Editing a minibinder against an Lrp/AsnC family regulator

The target is an Lrp/AsnC family leucine-responsive transcriptional regulator from Eubacteriales: MDSIDYNILKLLKNDGRISHEKIAQVVKLSRPAVRSRIVAMEQAGIIEGYSTLVNYDAFGFNIRVFVYVKVMNMSYKNVIRAIYDAVPNQLMIEEYFRISGEWCILLHVMCHSQENITTFVDEILRIESVVATNTVFIFKS

The starting binder has 73 residues: SEIERLEREIADLLRRLIDAGDPEAASLLMSHEHYAAMRAKLVPPTPGQARKLIRKLRRYVDSLERELPRAQQ

The predicted pose of the binder on its target:
């Protein structure tokens, strides 16, 4: 990976819809040369993929919380499966983490209502080996 | 699998509800497809977990099948 590849990567990070023609103009290469370098970075795993940022508030997911989950026997793979199976409509787990310390699992959750959170937490507490949960509301800043 | 079949059926019903003008259907479909994709990446369910999920998904299909004629009028 050279400085030209880094500059191409930076342009793509700032605008994933940037044309290869525009990249070529900025880095002073031909369009085929830019394409070849991008394909090489994709094949090497330097570019893992492309995605779109979605405004989930537009779909009613206005509430964000962290849900901490304490698991007794550290059999958390089956607990994570059960958590996903228990998700109510209009609640999404954006991401989960396996974390160190007292709490075993951290969920980043977005949903439509506080009732969604109550329902979800109740379902999580019914899962075998779940000992406790703690919900922390995330305020917009 | 039966879970995958039910997931596709739910997605199809929700798409038809979107086309019929149901105001909640787009967010329901987004949530549904997010979980279907994640479930495919998780450890396989135990037989008990699979049976419980199948019952939940079948109830959801039944609910959507009842709502669709009303939305289409």
């Amino acid at each position: 990976m050279d400085s030209i590849d880094y500059n191409i990567l930076k342009l793509l990070k700032n605008d994933g819809r940037i044309s290869h023609e525009k990249i070529a103009q900025v880095v002073k290469l031909s369009r085929p040369a830019v394409r070849s370098r991008i394909v090489a970075m994709e094949q090497a795993g330097i570019i893992e993929g492309y995605s779109t940022l979605v405004n989930y508030d537009a779909f009613g997911f206005n509430i964000r919380v962290f849900v901490y989950v304490k698991v007794m026997n550290m059999s958390y793979k089956n607990v994570i499966r059960a958590i996903y199976d228990a998700v109510p409509n209009q609640l999404m787990i954006e991401e989960y983490f396996r974390i160190s310390g007292e709490w075993c699992i951290l969920l980043h959750v977005m949903c439509h209502s506080q009732e969604n959170i109550t329902t979800f937490v109740d379902e999580i507490l019914r899962i075998e080996s779940v000992v406790a949960t703690n919900t922390v509301f995330i305020f917009k800043s | 699998s039966e879970i995958e079949r039910l997931e596709r059926e739910i997605a199809d019903l929700l798409r038809r509800l979107i086309d019929a003008g149901d105001p909640e259907a787009a967010s329901l479909l987004m949530s549904h497809e997010h979980y279907a994709a994640m479930r495919a990446k998780l450890v396989p369910p135990t037989p008990g977990q699979a049976r419980k999920l199948i019952r939940k998904l079948r109830r959801y299909v039944d609910s959507l099948e009842r709502e669709l004629p009303r939305a289409q009028q």

The binder's second helix lies across target Tyr56 and Phe59, a loop carrying Asn89 and Gln90, and a strand carrying Leu91 to Ile93. The binder's next loop and third helix meet the target helix bearing Arg81, Tyr84 and Asp85. All structures and binding effects here are computed, presumably sensible estimates rather than measurements. Each design edits the incumbent, the best design so far, and is compared with it.

What happens on changing the binder's glutamine 49 to tyrosine and tyrosine 60 to isoleucine? The pair is predicted to weaken binding greatly. In the incumbent's third helix, Gln49 grazes target Asn78, Arg81 and Ala82, while Tyr60 rests against target Asn89. The edited binder cannot be placed reliably, so its contacts offer no explanation.

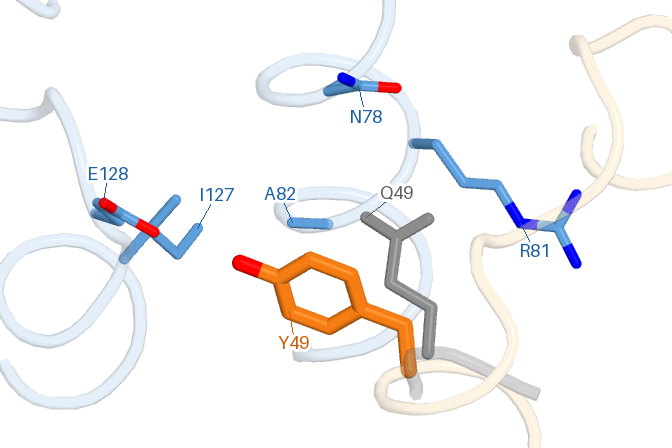
Glutamine 49 to tyrosine, with the old side chain gray, the new one orange, and target residues including Asn78, Arg81 and Ala82 blue. These views use one predicted model apiece and draw its polar contacts as dashes; the description keeps to bonds found in a majority of the models.

What does serine 31 to alanine do in the second helix? Predicted binding hardly changes, and the incumbent stays. Alanine gives up serine's hydrogen bond to the backbone of target Leu91 but still touches Met92, and binder His34 gains contact with target Ile93. The hydroxyl appears dispensable.

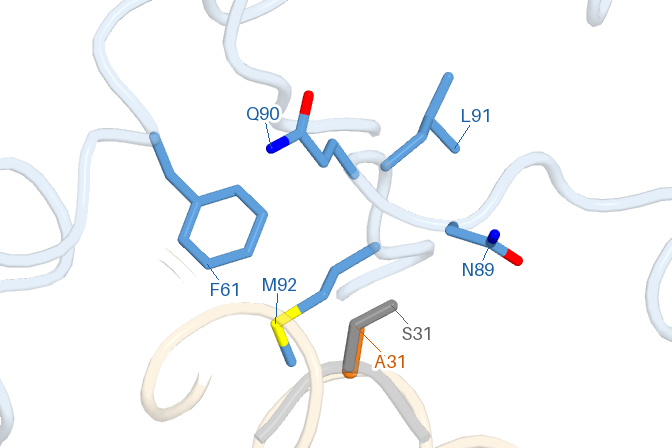
Serine 31 to alanine, beside target Leu91 and Met92.

How does leucine 28 to phenylalanine fare? It is predicted to leave binding about the same and is not kept. Either side chain lies against target Asn89 and Gln90, so the ring seems to add little, although binder Tyr60 gains a hydrogen bond to Asn89.

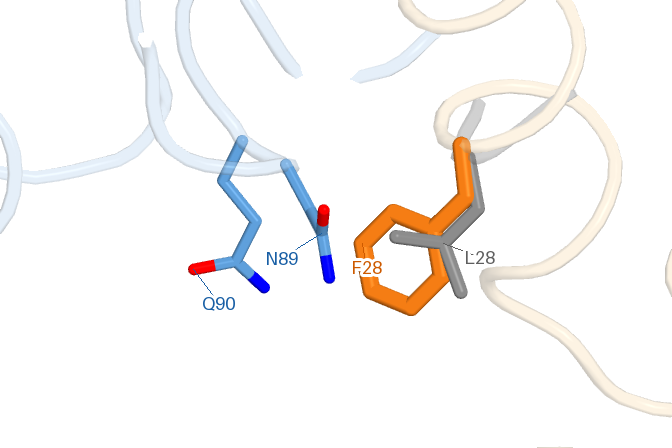
Leucine 28 to phenylalanine, beside target Asn89 and Gln90.

What about glutamate 24 to lysine with serine 31 to arginine? Together they are predicted to weaken binding. Lys24 loses glutamate's hydrogen bond to target Gln90. Arg31 bonds to the target backbone at Val87, Pro88, Asn89 and Leu91, but binder Met30 loses contact with target Met92. The long arginine may disturb nearby packing, though either edit could be responsible.

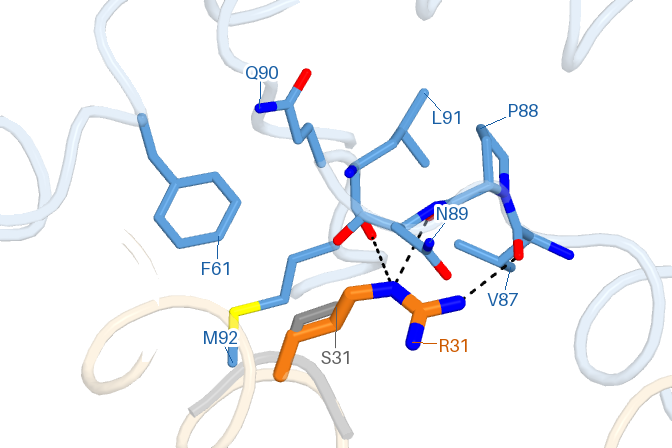
Serine 31 to arginine, with target Phe61 and Val87 through Met92.

What follows from tyrosine 35 to asparagine? This edit is predicted to strengthen binding, and the design becomes the incumbent. Asparagine keeps tyrosine's contact with target Val87 and its hydrogen bond to the Leu91 backbone, while releasing Met92. Binder Ser31 loses its own bond to Leu91, but Ser31, Arg39 and Leu42 gain contacts with target Phe61, Asp85 and Ile80, respectively. A compact amide plausibly lets the helix settle while still satisfying the strand's backbone.

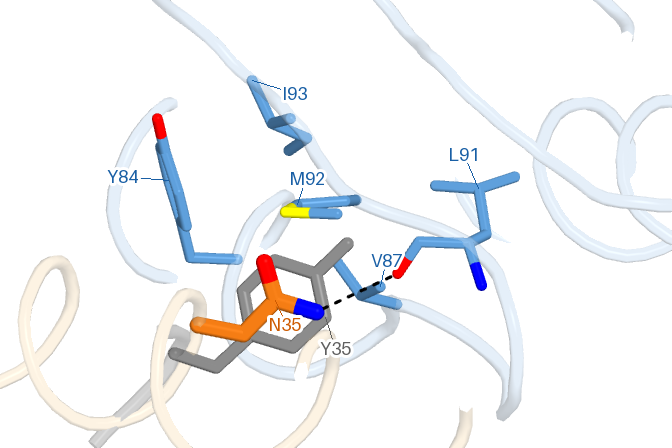
Tyrosine 35 to asparagine, near target Val87, Leu91 and Met92.

What comes of serine 27 to glycine with methionine 30 to isoleucine? Predicted binding stays level, so neither is adopted. Gly27 loses a hydrogen bond to target Gln90 and most contact with Phe59 and Phe61. Ile30 keeps target Tyr56, Phe59 and Met92 but loses Phe61. New hydrogen bonds from binder Ser31 and His34 to the backbone of target Asn89 and Glu94, respectively, may compensate.

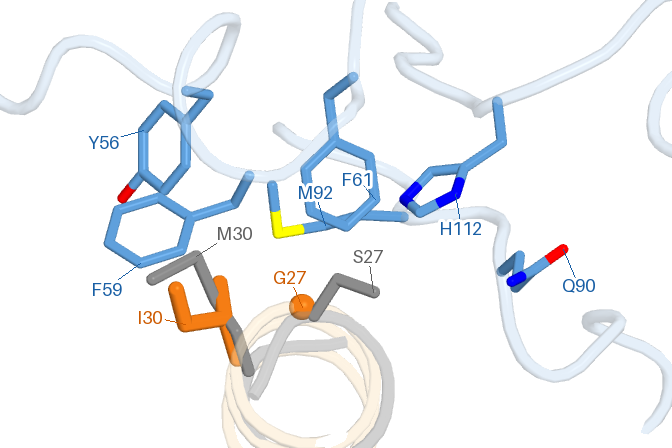
Methionine 30 to isoleucine and serine 27 to glycine, near target Tyr56, Phe59 and Phe61.

And if methionine 30 to isoleucine accompanies leucine 42 to phenylalanine? This combination is predicted to weaken binding sharply. Both positions keep their partners, so the contacts do not explain it. Since Ile30 is tolerated alongside Gly27, one suspicion is that the rigid ring in the binder's loop fits poorly among target Ile80, Arg81, Tyr84 and Tyr96.

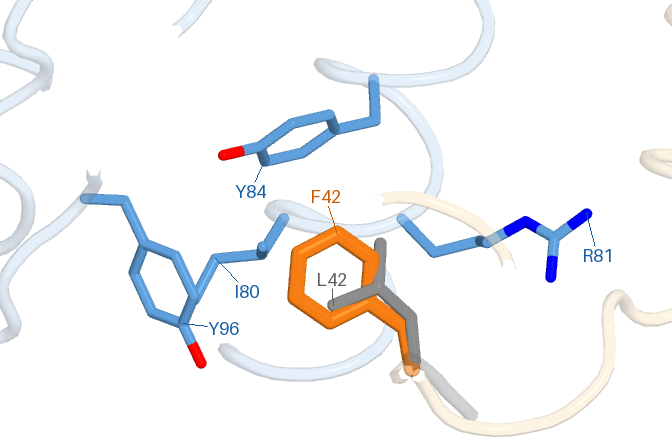
Leucine 42 to phenylalanine, among target Ile80, Arg81, Tyr84 and Tyr96.

How does the binder respond to serine 31 to lysine and arginine 39 to asparagine? Binding is predicted to weaken greatly. Lys31 trades target Phe61 for Val87 and Asn89, while binder Asn35 loses its hold on Val87 and the Leu91 backbone. The short Asn39 gives up arginine's hydrogen bond to the target Tyr84 backbone and only brushes that helix. Both crowding at 31 and lost reach at 39 could contribute.

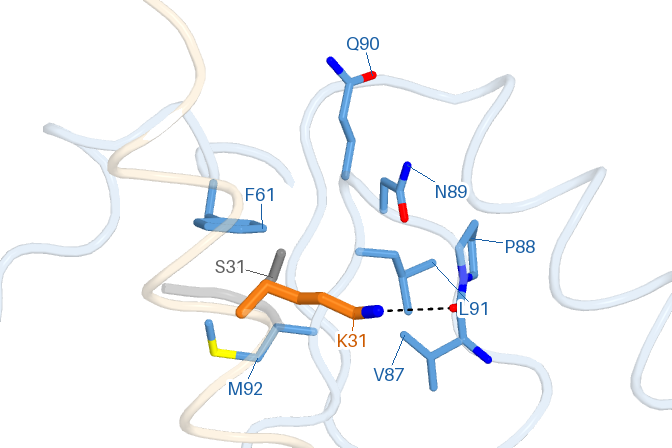
Serine 31 to lysine, near target Phe61, Val87, Asn89 and Met92.

What is the effect of glutamate 9 to arginine with serine 27 to glycine? The pair is predicted to strengthen binding, and both edits are carried forward. Position 9, in the first helix, has no lasting target contact before or after. Gly27 again loosens contact with target Phe59 and Phe61, as binder Ser31 and His34 bond to the backbone of target Asn89 and Glu94. Those gains also appear in the neutral pairing with Ile30, so they cannot fully explain the improvement.

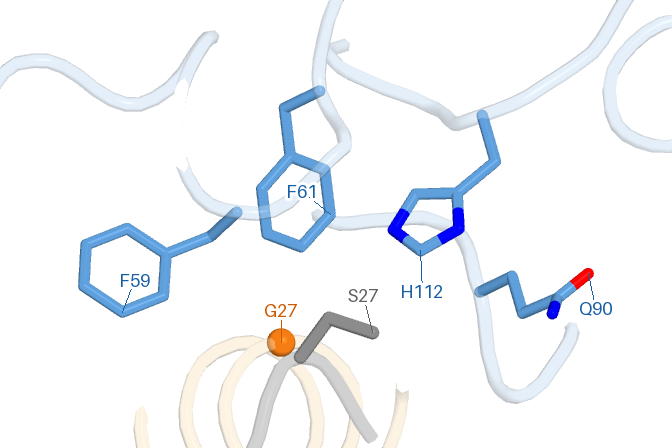
Serine 27 to glycine, near target Phe59, Phe61 and Gln90.

Where do glutamate 24 to lysine and serine 31 to alanine lead? They are predicted to strengthen binding, giving a new incumbent. Lys24 drops the hydrogen bond to target Gln90, and Ala31 drops the one to the Asn89 backbone while staying against Phe61 and Met92. Binder Leu28 also leaves Asn89. These losses do not account for the gain. A methyl group may suit those hydrophobic neighbours, but alanine alone is neutral in the starting design, so neither edit can claim the credit.

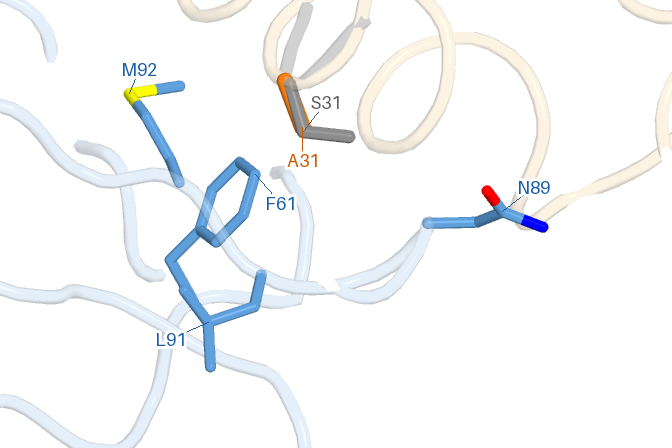
Serine 31 to alanine, with target Phe61, Asn89, Leu91 and Met92.

What if the edits are leucine 28 to lysine and alanine 31 to arginine? A large weakening of binding is predicted. Lys28 loses leucine's contact with target Gln90. Arg31 retains target Phe61 and Met92, adds Gln90 and Leu91, and bonds to the Asn89 backbone. The extra contacts may come at the cost of forcing a bulky charge into a tight space, though the loss at 28 could matter too.

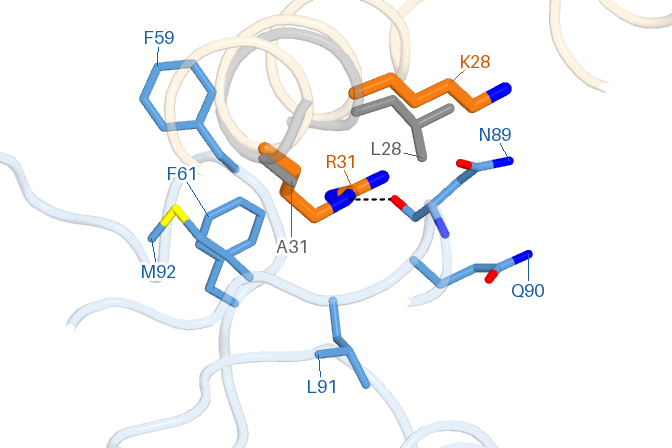
Alanine 31 to arginine and leucine 28 to lysine, near target Phe61, Gln90 and Met92.

How do lysine 24 to tyrosine and glutamine 49 to aspartate compare with the incumbent? They leave predicted binding essentially unchanged and are set aside. Neither residue at 24 engages the target steadily, and Asp49 loses only glutamine's glancing contacts with the target helix around Arg81. Both positions seem peripheral here.

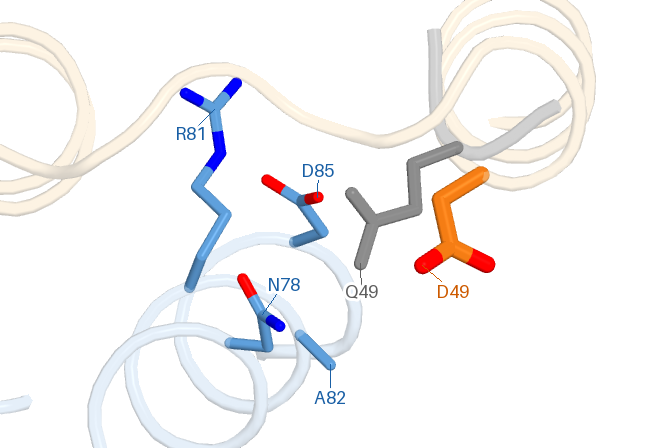
Glutamine 49 to aspartate, with target Asn78, Arg81, Ala82 and Asp85.

What results from glycine 27 to leucine with leucine 53 to glycine? No clear shift in binding is predicted, and the incumbent stands. Leu27 gains packing against target Phe59, Gly60, Phe61 and Gln90, while binder positions 53 and 39 both lose target Asp85. A gain at one end may cancel a loss at the other, or both may matter little.

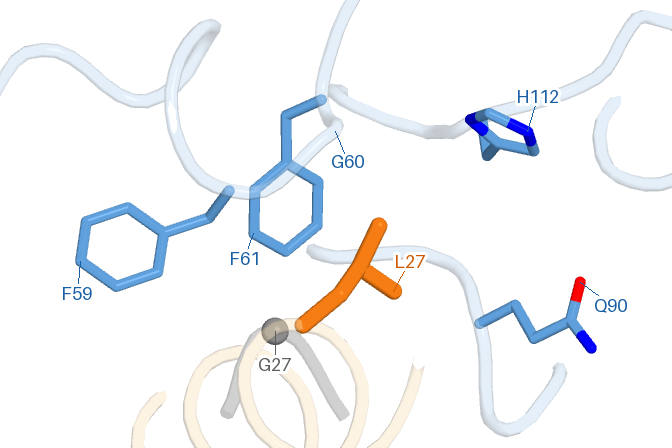
Glycine 27 to leucine, beside target Phe59, Gly60, Phe61 and Gln90.

What do leucine 42 to methionine and proline 45 to tryptophan do in the binder's loop? They are predicted to weaken binding. Met42 keeps leucine's partners and adds a hydrogen bond from its backbone to target Arg81. Trp45 keeps proline's contact with Arg81 and bonds to target Asp85. The added contacts leave the outcome unexplained, although replacing proline and introducing flexible methionine might make the loop costlier to order.

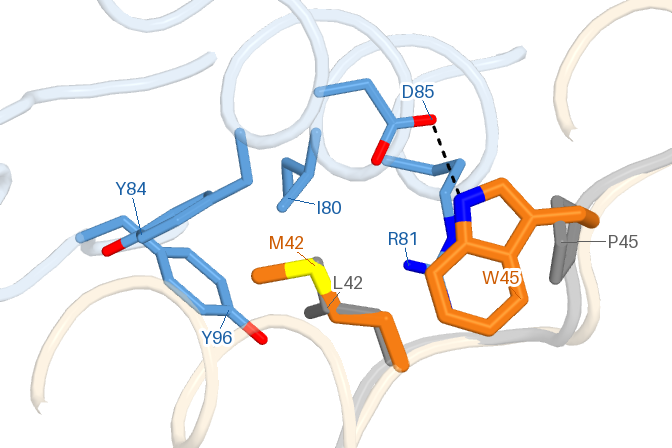
Leucine 42 to methionine and proline 45 to tryptophan, near target Arg81, Tyr84 and Asp85.

How about arginine 39 to tyrosine with lysine 56 to phenylalanine? These edits are predicted to weaken binding severely. In the incumbent, Arg39 hydrogen-bonds to the target backbone at Tyr84, and Lys56 does so at Asp85 and Val87. The aromatic replacements lose these bonds and merely skim the surface. Long, positive donors probably suit the backbone carbonyls exposed where the target helix ends, though the effects of the edits cannot be separated.

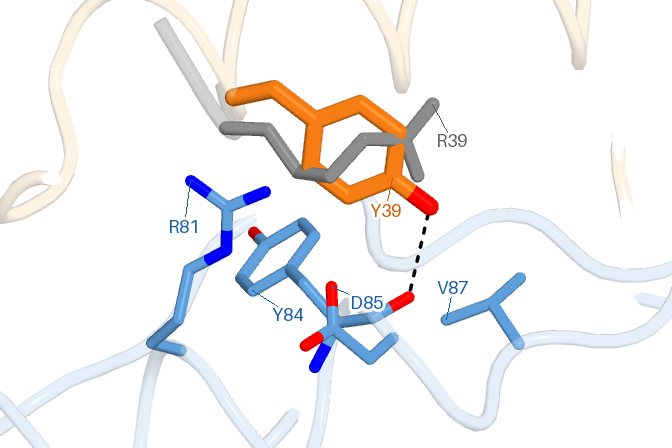
Arginine 39 to tyrosine, near target Arg81, Tyr84 and Asp85.

What happens with arginine 39 to lysine and leucine 42 to glutamate? Binding is predicted to weaken. Lys39 forms a salt bridge with target Asp85 but lacks the bond to the Tyr84 backbone. Glu42 hydrogen-bonds to target Tyr96 but loses leucine's packing against Arg81 and Tyr84, and binder Met38 parts from Tyr96. The new polar links may not repay the lost backbone bond and the placement of a charge in a largely hydrophobic patch.

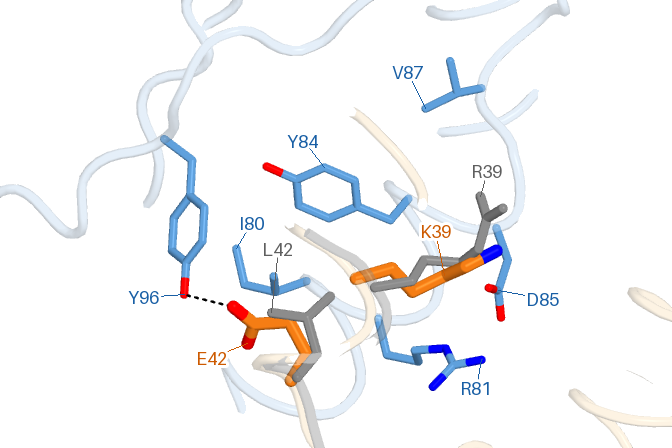
Arginine 39 to lysine and leucine 42 to glutamate, near target Tyr84, Asp85 and Tyr96.

What does alanine 31 to aspartate do alone? It is predicted to weaken binding greatly. Aspartate keeps alanine's contacts with target Phe61 and Met92 and adds a hydrogen bond to the Gln90 backbone. Stripping water from a carboxylate beside those nonpolar side chains probably costs more than the bond returns.

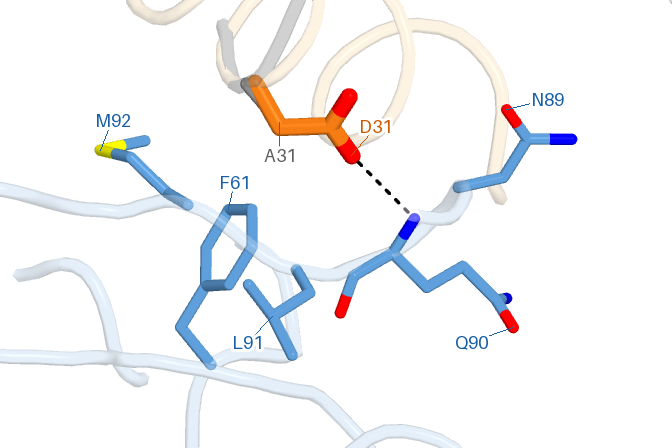
Alanine 31 to aspartate, beside target Phe61, Gln90 and Met92.

The best design overall carries glutamate 9 to arginine, glutamate 24 to lysine, serine 27 to glycine, serine 31 to alanine and tyrosine 35 to asparagine. It is predicted to bind far more strongly than the starting binder: SEIERLERRIADLLRRLIDAGDPKAAGLLMAHEHNAAMRAKLVPPTPGQARKLIRKLRRYVDSLERELPRAQQ

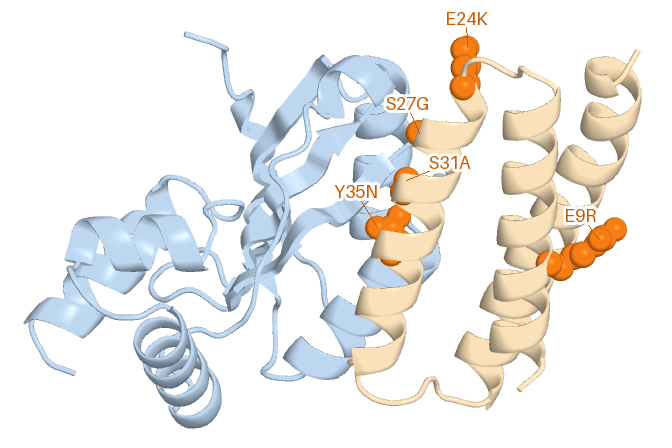
The final complex, with the target pale blue, the binder pale orange and the side chains that differ from the start as orange spheres.

Against this target, the predictions favor a second helix with compact side chains at binder positions 31 and 35. Position 31 suits a small, uncharged residue against target Phe61 and Met92. Asparagine at 35, the only edit predicted to help on its own, joins binder His34 in hydrogen-bonding to the target strand's backbone. Hydrophobic residues flank this centre: binder Met30 meets target Tyr56 and Phe59, while binder Met38 and Leu42 meet target Tyr84 and Tyr96. The predictions also favor keeping the binder's long donors, Arg39 and Lys56, at the end of the target helix.

Binder positions 24 and 27 appear permissive, and 28 accepts leucine or phenylalanine. The clearest thing to avoid is a charged residue at 31, since every design with one is predicted to bind more weakly despite new hydrogen bonds. Replacing binder Arg39 or Leu42 is also disfavored, although that evidence comes entirely from paired edits.